# Reshaping a minibinder against the ferritin-like protein YciE

A phenylalanine lay at the heart of the site, flanked on its helix by small alanines and a tyrosine, with an acidic loop nearby. This surface belonged to the target, the ferritin-like metal-binding protein YciE from Hyphomicrobiales.

Target sequence: MTPSDQALSLFTTGLKNAHAMEKQALSILKPQASRIESYPDMKARIEQHISETEQQIQRLETIFDQVDESHSGFKDMILSVGGAMAALSHAAAGDEVLKDTFANYAFEHYEIAAYKSLIQIGDRLALGDASALLRQTLDEEERMAQWIDEHIGLVTDQYLVLQKADQQAKR

Starting binder: NKAAKLQNIVFLLHMAAIFLLFALSVDDEGGAREKLIEAAEAALREARRIQEEIEDEDDDDDDDDD

The 66-residue minibinder met the target mainly through its first helix. All structures and outcomes here were computed rather than measured, so every effect on binding is a prediction. Each round changed the current lead and was judged against it.

## Round 1: alanine 3 to asparagine, asparagine 8 to tyrosine

In the binder's first helix, Ala3 grazed target Leu10, and Asn8 hydrogen-bonded to target Asn17. Predicted affinity following the two changes turned out lower. The variant could not be placed reliably on the target, so its contacts offered no explanation. The starting design remained the lead.

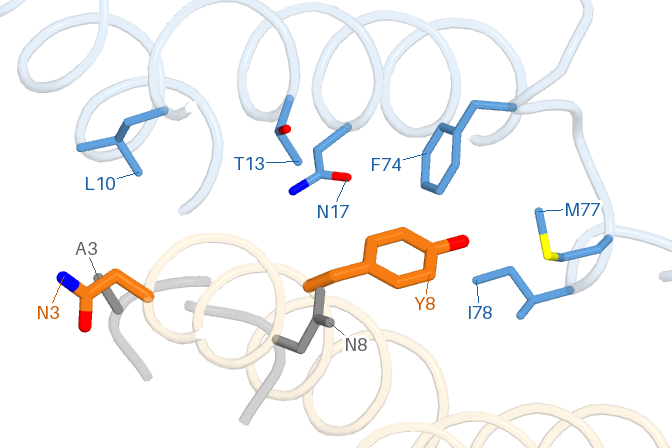
Asparagine 8 to tyrosine and alanine 3 to asparagine, with old side chains gray, new ones orange, and target residues including Leu10, Thr13 and Asn17 blue. Only one of the repeated predictions is pictured each time, with dashes for its possible hydrogen bonds; the text counts only contacts that most of the models share.

## Round 2: isoleucine 18 to asparagine, serine 25 to arginine

Binder Ile18 rested against target Ala106 and Phe107. Ser25, ending the first helix, touched target Gly94 and hydrogen-bonded to Asp95, Glu96 and Asp100. The changes had a neutral influence on modelled binding and were dropped.

In a shifted pose, Asn18 hydrogen-bonded to target Gln24, and Arg25 formed a salt bridge with target Asp100. These gains may have offset the lost loop bonds and nonpolar contact.

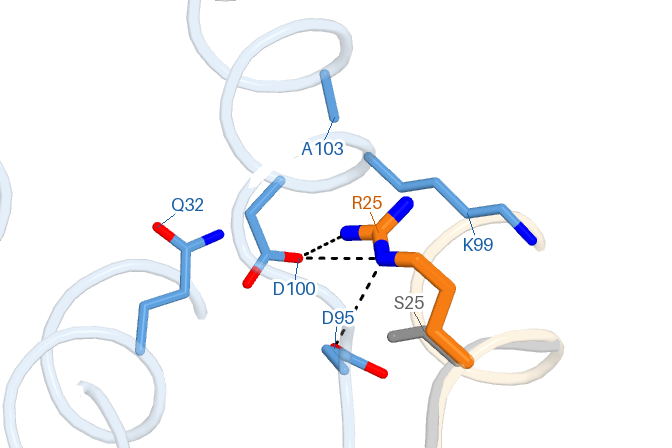
Serine 25 to arginine near target Lys99 and Asp100, with the old binder laid onto the new pose.

## Round 3: histidine 14 to phenylalanine, phenylalanine 22 to tyrosine

Along the first helix, His14 touched target Tyr110, while Phe22 met target Ile28, Asp100 and Ala103. The computed verdict was an improved binder, which became the current lead.

Phe14 reached target Ala106 and Phe107 as well as Tyr110, and Tyr22 added a hydrogen bond to target Asn104. A greasier ring and a well-placed hydroxyl could each have helped, but neither was tested alone.

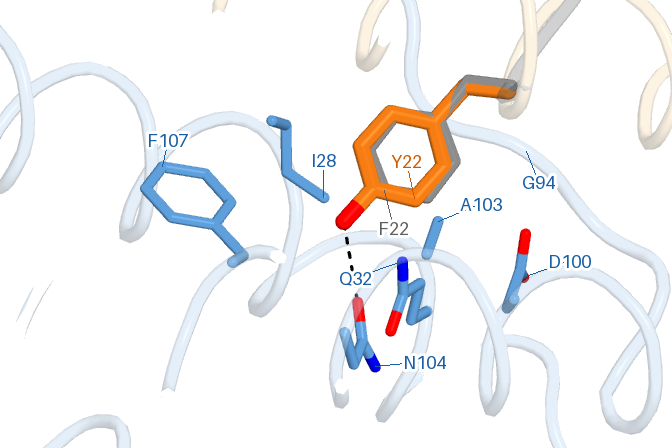
Phenylalanine 22 to tyrosine among target Ile28, Ala103 and Asn104.

## Round 4: glutamine 7 to leucine

Gln7, early in the first helix, lay against target Thr13 in the current lead. Predicted affinity following the change turned out higher, and leucine was kept. Leu7 touched both Leu10 and Thr13 of the target, suggesting that this patch preferred a hydrocarbon to a polar amide.

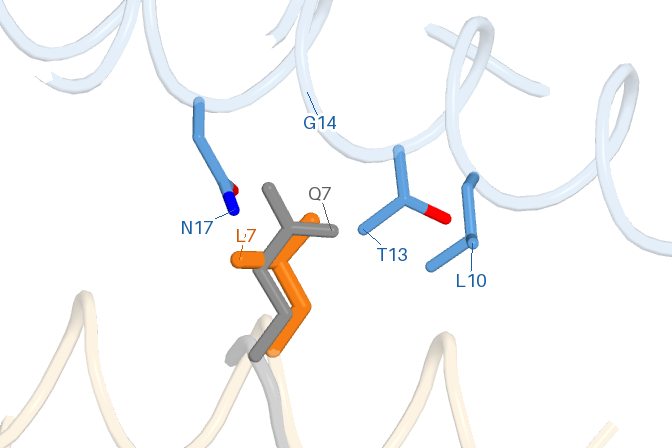
Glutamine 7 to leucine beside target Leu10 and Thr13.

## Round 5: asparagine 1 to leucine, phenylalanine 19 to proline

The binder's terminal Asn1 touched target Met1 and hydrogen-bonded to Ser9. Its Phe19 nestled against target Gln24, Met85 and Leu88. The changes strongly disfavored modelled binding and were discarded.

Leu1 lost the hydrogen bond, Pro19 made no lasting contact, and the binder shifted. Proline lacks the backbone hydrogen that a helix relies on, making it the likelier cause, though this was not isolated.

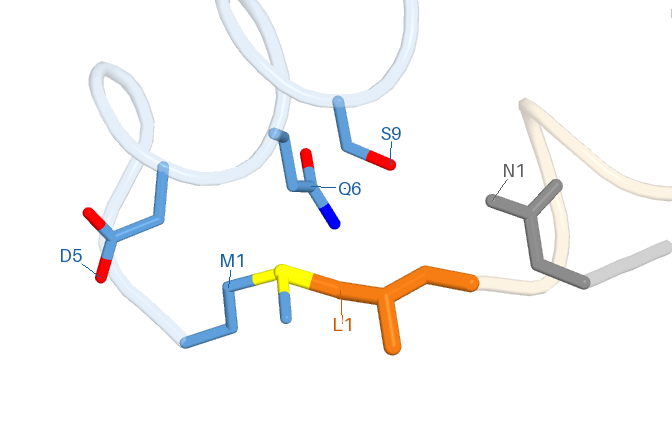
Asparagine 1 to leucine near target Met1 and Ser9.

## Round 6: serine 25 to alanine, glutamate 29 to aspartate

Binder Ser25 touched target Gly94 and Lys99 and hydrogen-bonded to Asp95, Glu96 and Asp100. Glu29, in the binder's loop, had no regular partner. The predicted verdict was an improved binder, and both changes were carried forward.

Ala25 kept the backbone bonds to target Asp95 and Glu96 and sat against Lys99 and Asp100, while binder Asp29 stayed free. The hydroxyl thus seemed dispensable. Alanine's preference for helices may have helped, although the credit belonged to the pair.

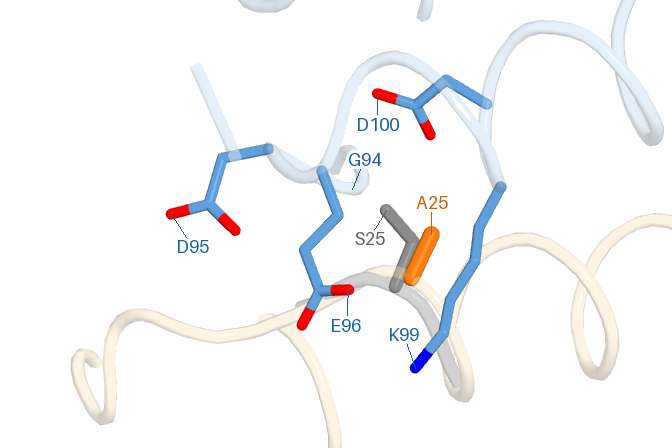
Serine 25 to alanine beside target Asp95, Glu96, Lys99 and Asp100.

## Round 7: leucine 12 to asparagine

Leu12, in the first helix, had no persistent target contact in the current lead. Predicted affinity following the change was essentially unchanged, so leucine stayed. Asn12 also found no partner. The binder shifted, losing Ala25's backbone bonds but bringing its Ala32 against target Ala84 and Leu88, perhaps an even trade.

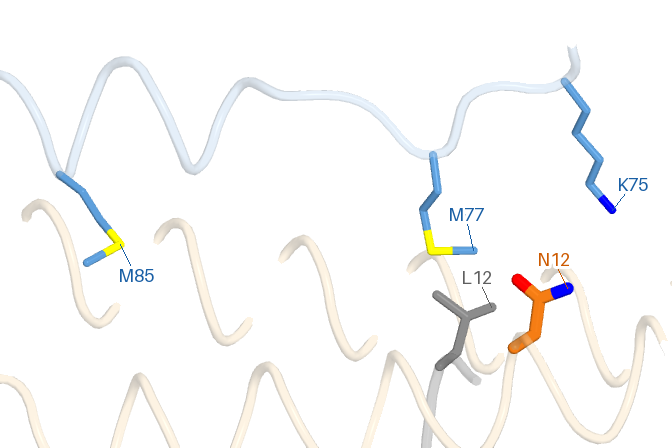
Leucine 12 to asparagine near target Lys75, Met77 and Met85.

## Round 8: asparagine 8 to aspartate, isoleucine 37 to valine

Binder Asn8 hydrogen-bonded to target Asn17, while Ile37, in the second helix, did not engage the target. The changes were neutral for modelled binding and were not kept. Asp8, similar in shape to asparagine, preserved the bond, and Val37 remained unengaged.

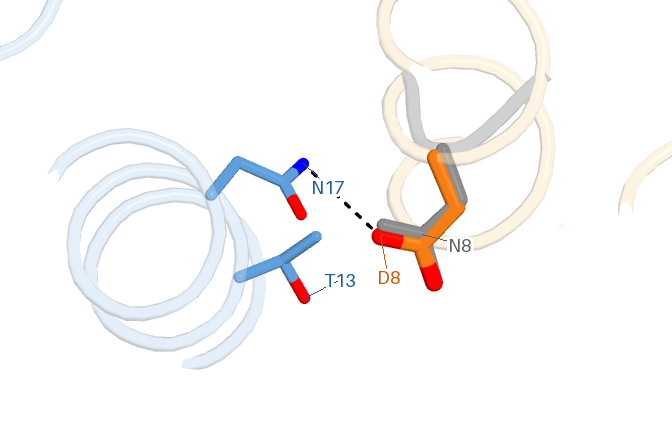
Asparagine 8 to aspartate beside target Thr13 and Asn17.

## Round 9: asparagine 8 to aspartate, aspartate 66 to glutamine

Binder Asn8, the partner of target Asn17, was changed alongside Asp66, the free tip of the acidic tail. The computed verdict was an equivalent binder, and the current lead stood. Asp8 held the bond and Gln66 stayed free. A salt bridge appeared between binder Asp28 and target Arg171 without evident benefit.

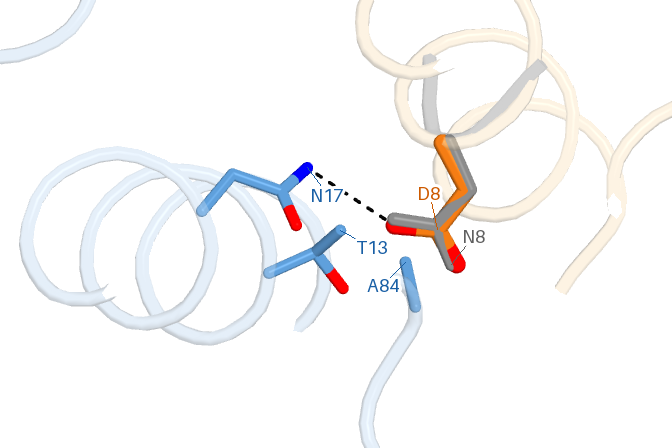
Asparagine 8 to aspartate with target Thr13, Asn17 and Ala84.

## Round 10: phenylalanine 14 to tryptophan

Binder Phe14 leaned on target Phe107 and Tyr110. Predicted affinity following the change turned out lower, and phenylalanine stayed. Trp14 retained only the contact with Tyr110, and binder Ile18 lost touch with target Ala103. The larger ring probably fitted this aromatic patch less well.

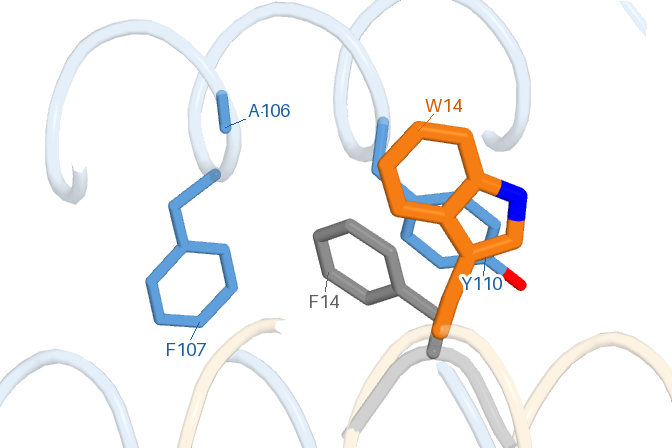
Phenylalanine 14 to tryptophan beside target Ala106, Phe107 and Tyr110.

## Round 11: phenylalanine 11 to isoleucine, alanine 32 to phenylalanine

Phe11, in the first helix, contacted target Asn17, Met21 and Met85. Ala32, in the second, brushed target Ala92 and Ala93. The changes strongly disfavored modelled binding and were rejected.

The pose moved, Ile11 failed to reach target Met85, and Phe32 found no stable partner. Losing a flat ring against the methionines, adding bulk near the target's loop, or both could have been responsible.

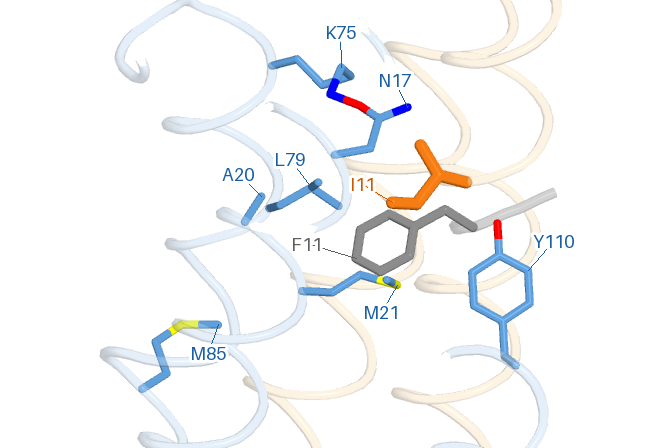
Phenylalanine 11 to isoleucine among target Asn17, Met21 and Met85.

## Round 12: asparagine 8 to aspartate, aspartate 56 to glutamate

Binder Asn8 bonded to target Asn17, whereas Asp56, in the second helix, lay outside the interface. The predicted verdict was an equivalent binder, and neither change was adopted. Asp8 again kept the bond, and Glu56 preserved the charge without gaining a contact.

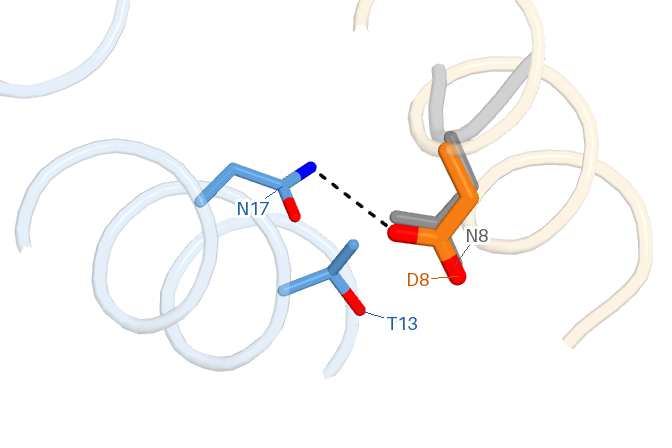
Asparagine 8 to aspartate near target Thr13 and Asn17.

## Round 13: alanine 3 to glutamate, valine 10 to isoleucine

In the first helix, Ala3 skimmed target Gln6 and Leu10, and Val10 just reached target Tyr110. Predicted affinity following the changes turned out about the same, leaving the current lead in place. Both new side chains remained at the fringe, probably too lightly engaged to matter.

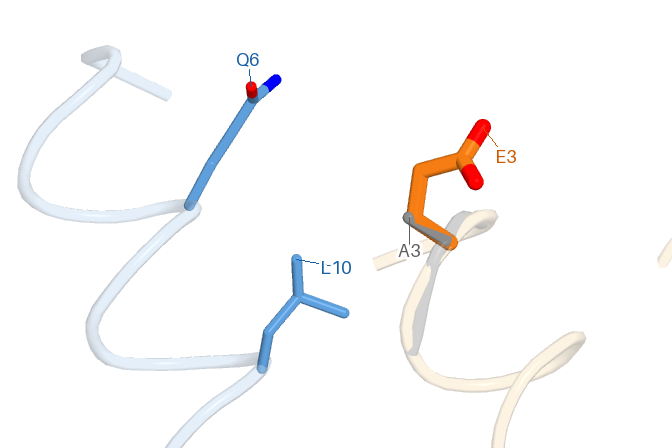
Alanine 3 to glutamate near target Gln6 and Leu10.

## Round 14: leucine 24 to glycine, glycine 30 to serine

Leu24, late in the first helix, made a backbone hydrogen bond to target Lys99, while the binder's loop residue Gly30 had no partner. The changes had a neutral influence on computed binding and were dropped. Gly24 only grazed Lys99 and Ser30 stayed free, suggesting that the leucine contributed little.

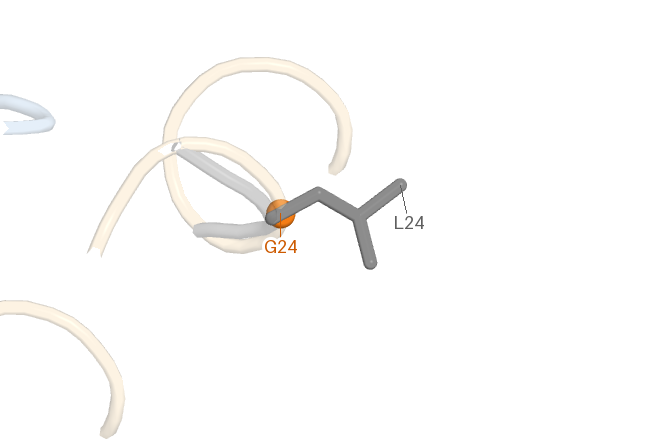
Leucine 24 to glycine, with no target residue close enough to be drawn.

## Round 15: isoleucine 18 to leucine, leucine 36 to valine

Binder Ile18 pressed against target Ala103 and Phe107, and Leu36, in the second helix, met target Ala92. The predicted verdict was a severely impaired binder, which was set aside.

Leu18 kept the same partners and Val36 moved to target Ala91, while binder Tyr22 lost target Phe107 and binder Ala25 lost target Asp100. Altered branching may have disturbed neighboring packing, but these small differences did not fully explain so large a drop.

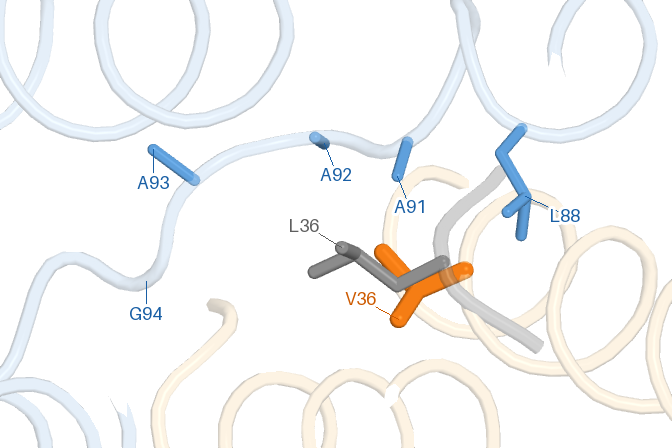
Leucine 36 to valine near target Leu88, Ala91 and Ala92.

## Round 16: asparagine 8 to aspartate

Binder Asn8, hydrogen-bonded to target Asn17, was now changed alone. Predicted affinity turned out essentially unchanged, and asparagine stayed. Asp8 maintained the bond, presumably because either side chain could offer an oxygen to the target's amide.

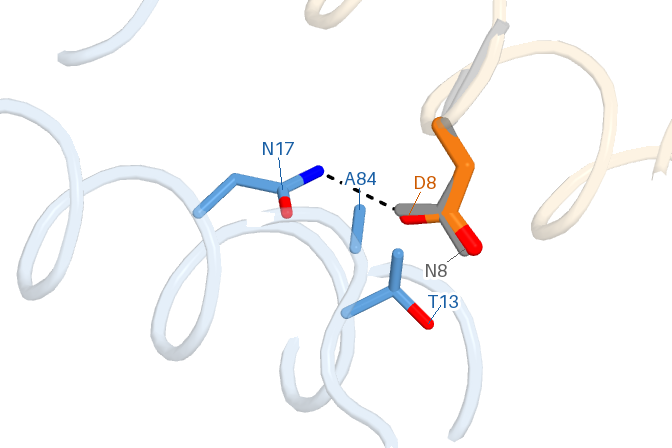
Asparagine 8 to aspartate alongside target Thr13, Asn17 and Ala84.

## Round 17: alanine 4 to glycine

Ala4, near the start of the first helix, rested on target Thr13. The change was neutral for modelled binding and was not kept. Gly4 only brushed target Leu10 and Thr13, so the lost methyl group apparently mattered little.

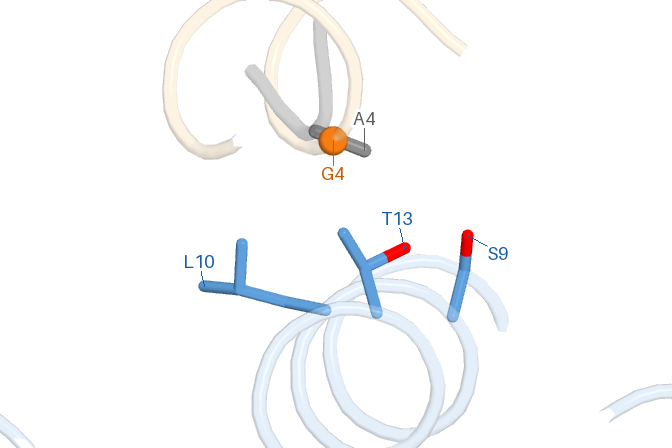
Alanine 4 to glycine near target Ser9, Leu10 and Thr13.

## The resulting design

The best design overall was the lead from round 6: NKAAKLLNIVFLLFMAAIFLLYALAVDDDGGAREKLIEAAEAALREARRIQEEIEDEDDDDDDDDD

It carried glutamine 7 to leucine, histidine 14 to phenylalanine, phenylalanine 22 to tyrosine, serine 25 to alanine and glutamate 29 to aspartate. Its interface was modelled with confidence, and its predicted binding was far better than that of the starting design.

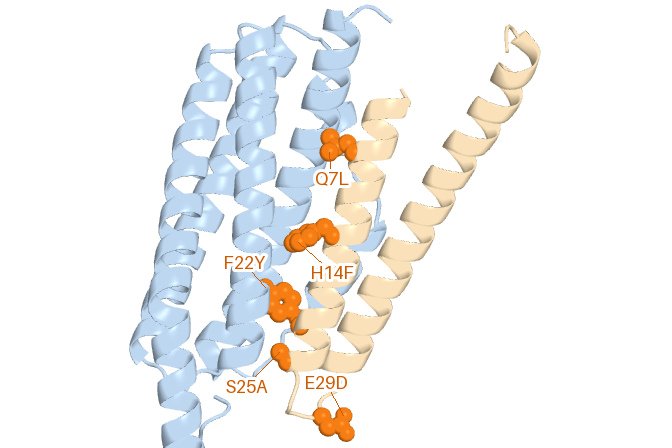
The whole final complex, with the target pale blue, the binder pale orange, and side chains that differ from the start as orange spheres.

## What YciE wants from a binder

The predictions favored a helix with a largely nonpolar face. Binder Leu7 lay by target Thr13, Phe11 against target Met21 and Met85, Phe14 against target Phe107 and Tyr110, Met15 and Ile18 around target Phe107, and Phe19 on target Leu88. From the second helix, Leu36 met target Ala92.

Polar contacts completed the favored design: asparagine or aspartate at binder position 8 for target Asn17, tyrosine at 22 for target Asn104, and alanine at 25 with its backbone bonded to the target's acidic loop.

The predictions disfavored tryptophan at binder position 14. They also disfavored tyrosine at 8, proline at 19, isoleucine at 11 and leucine at 18, though each came with a second change that may have shared the blame. Changes at the fringe or in the acidic tail brought no predicted gain, whereas even conservative swaps among the packed side chains could be costly.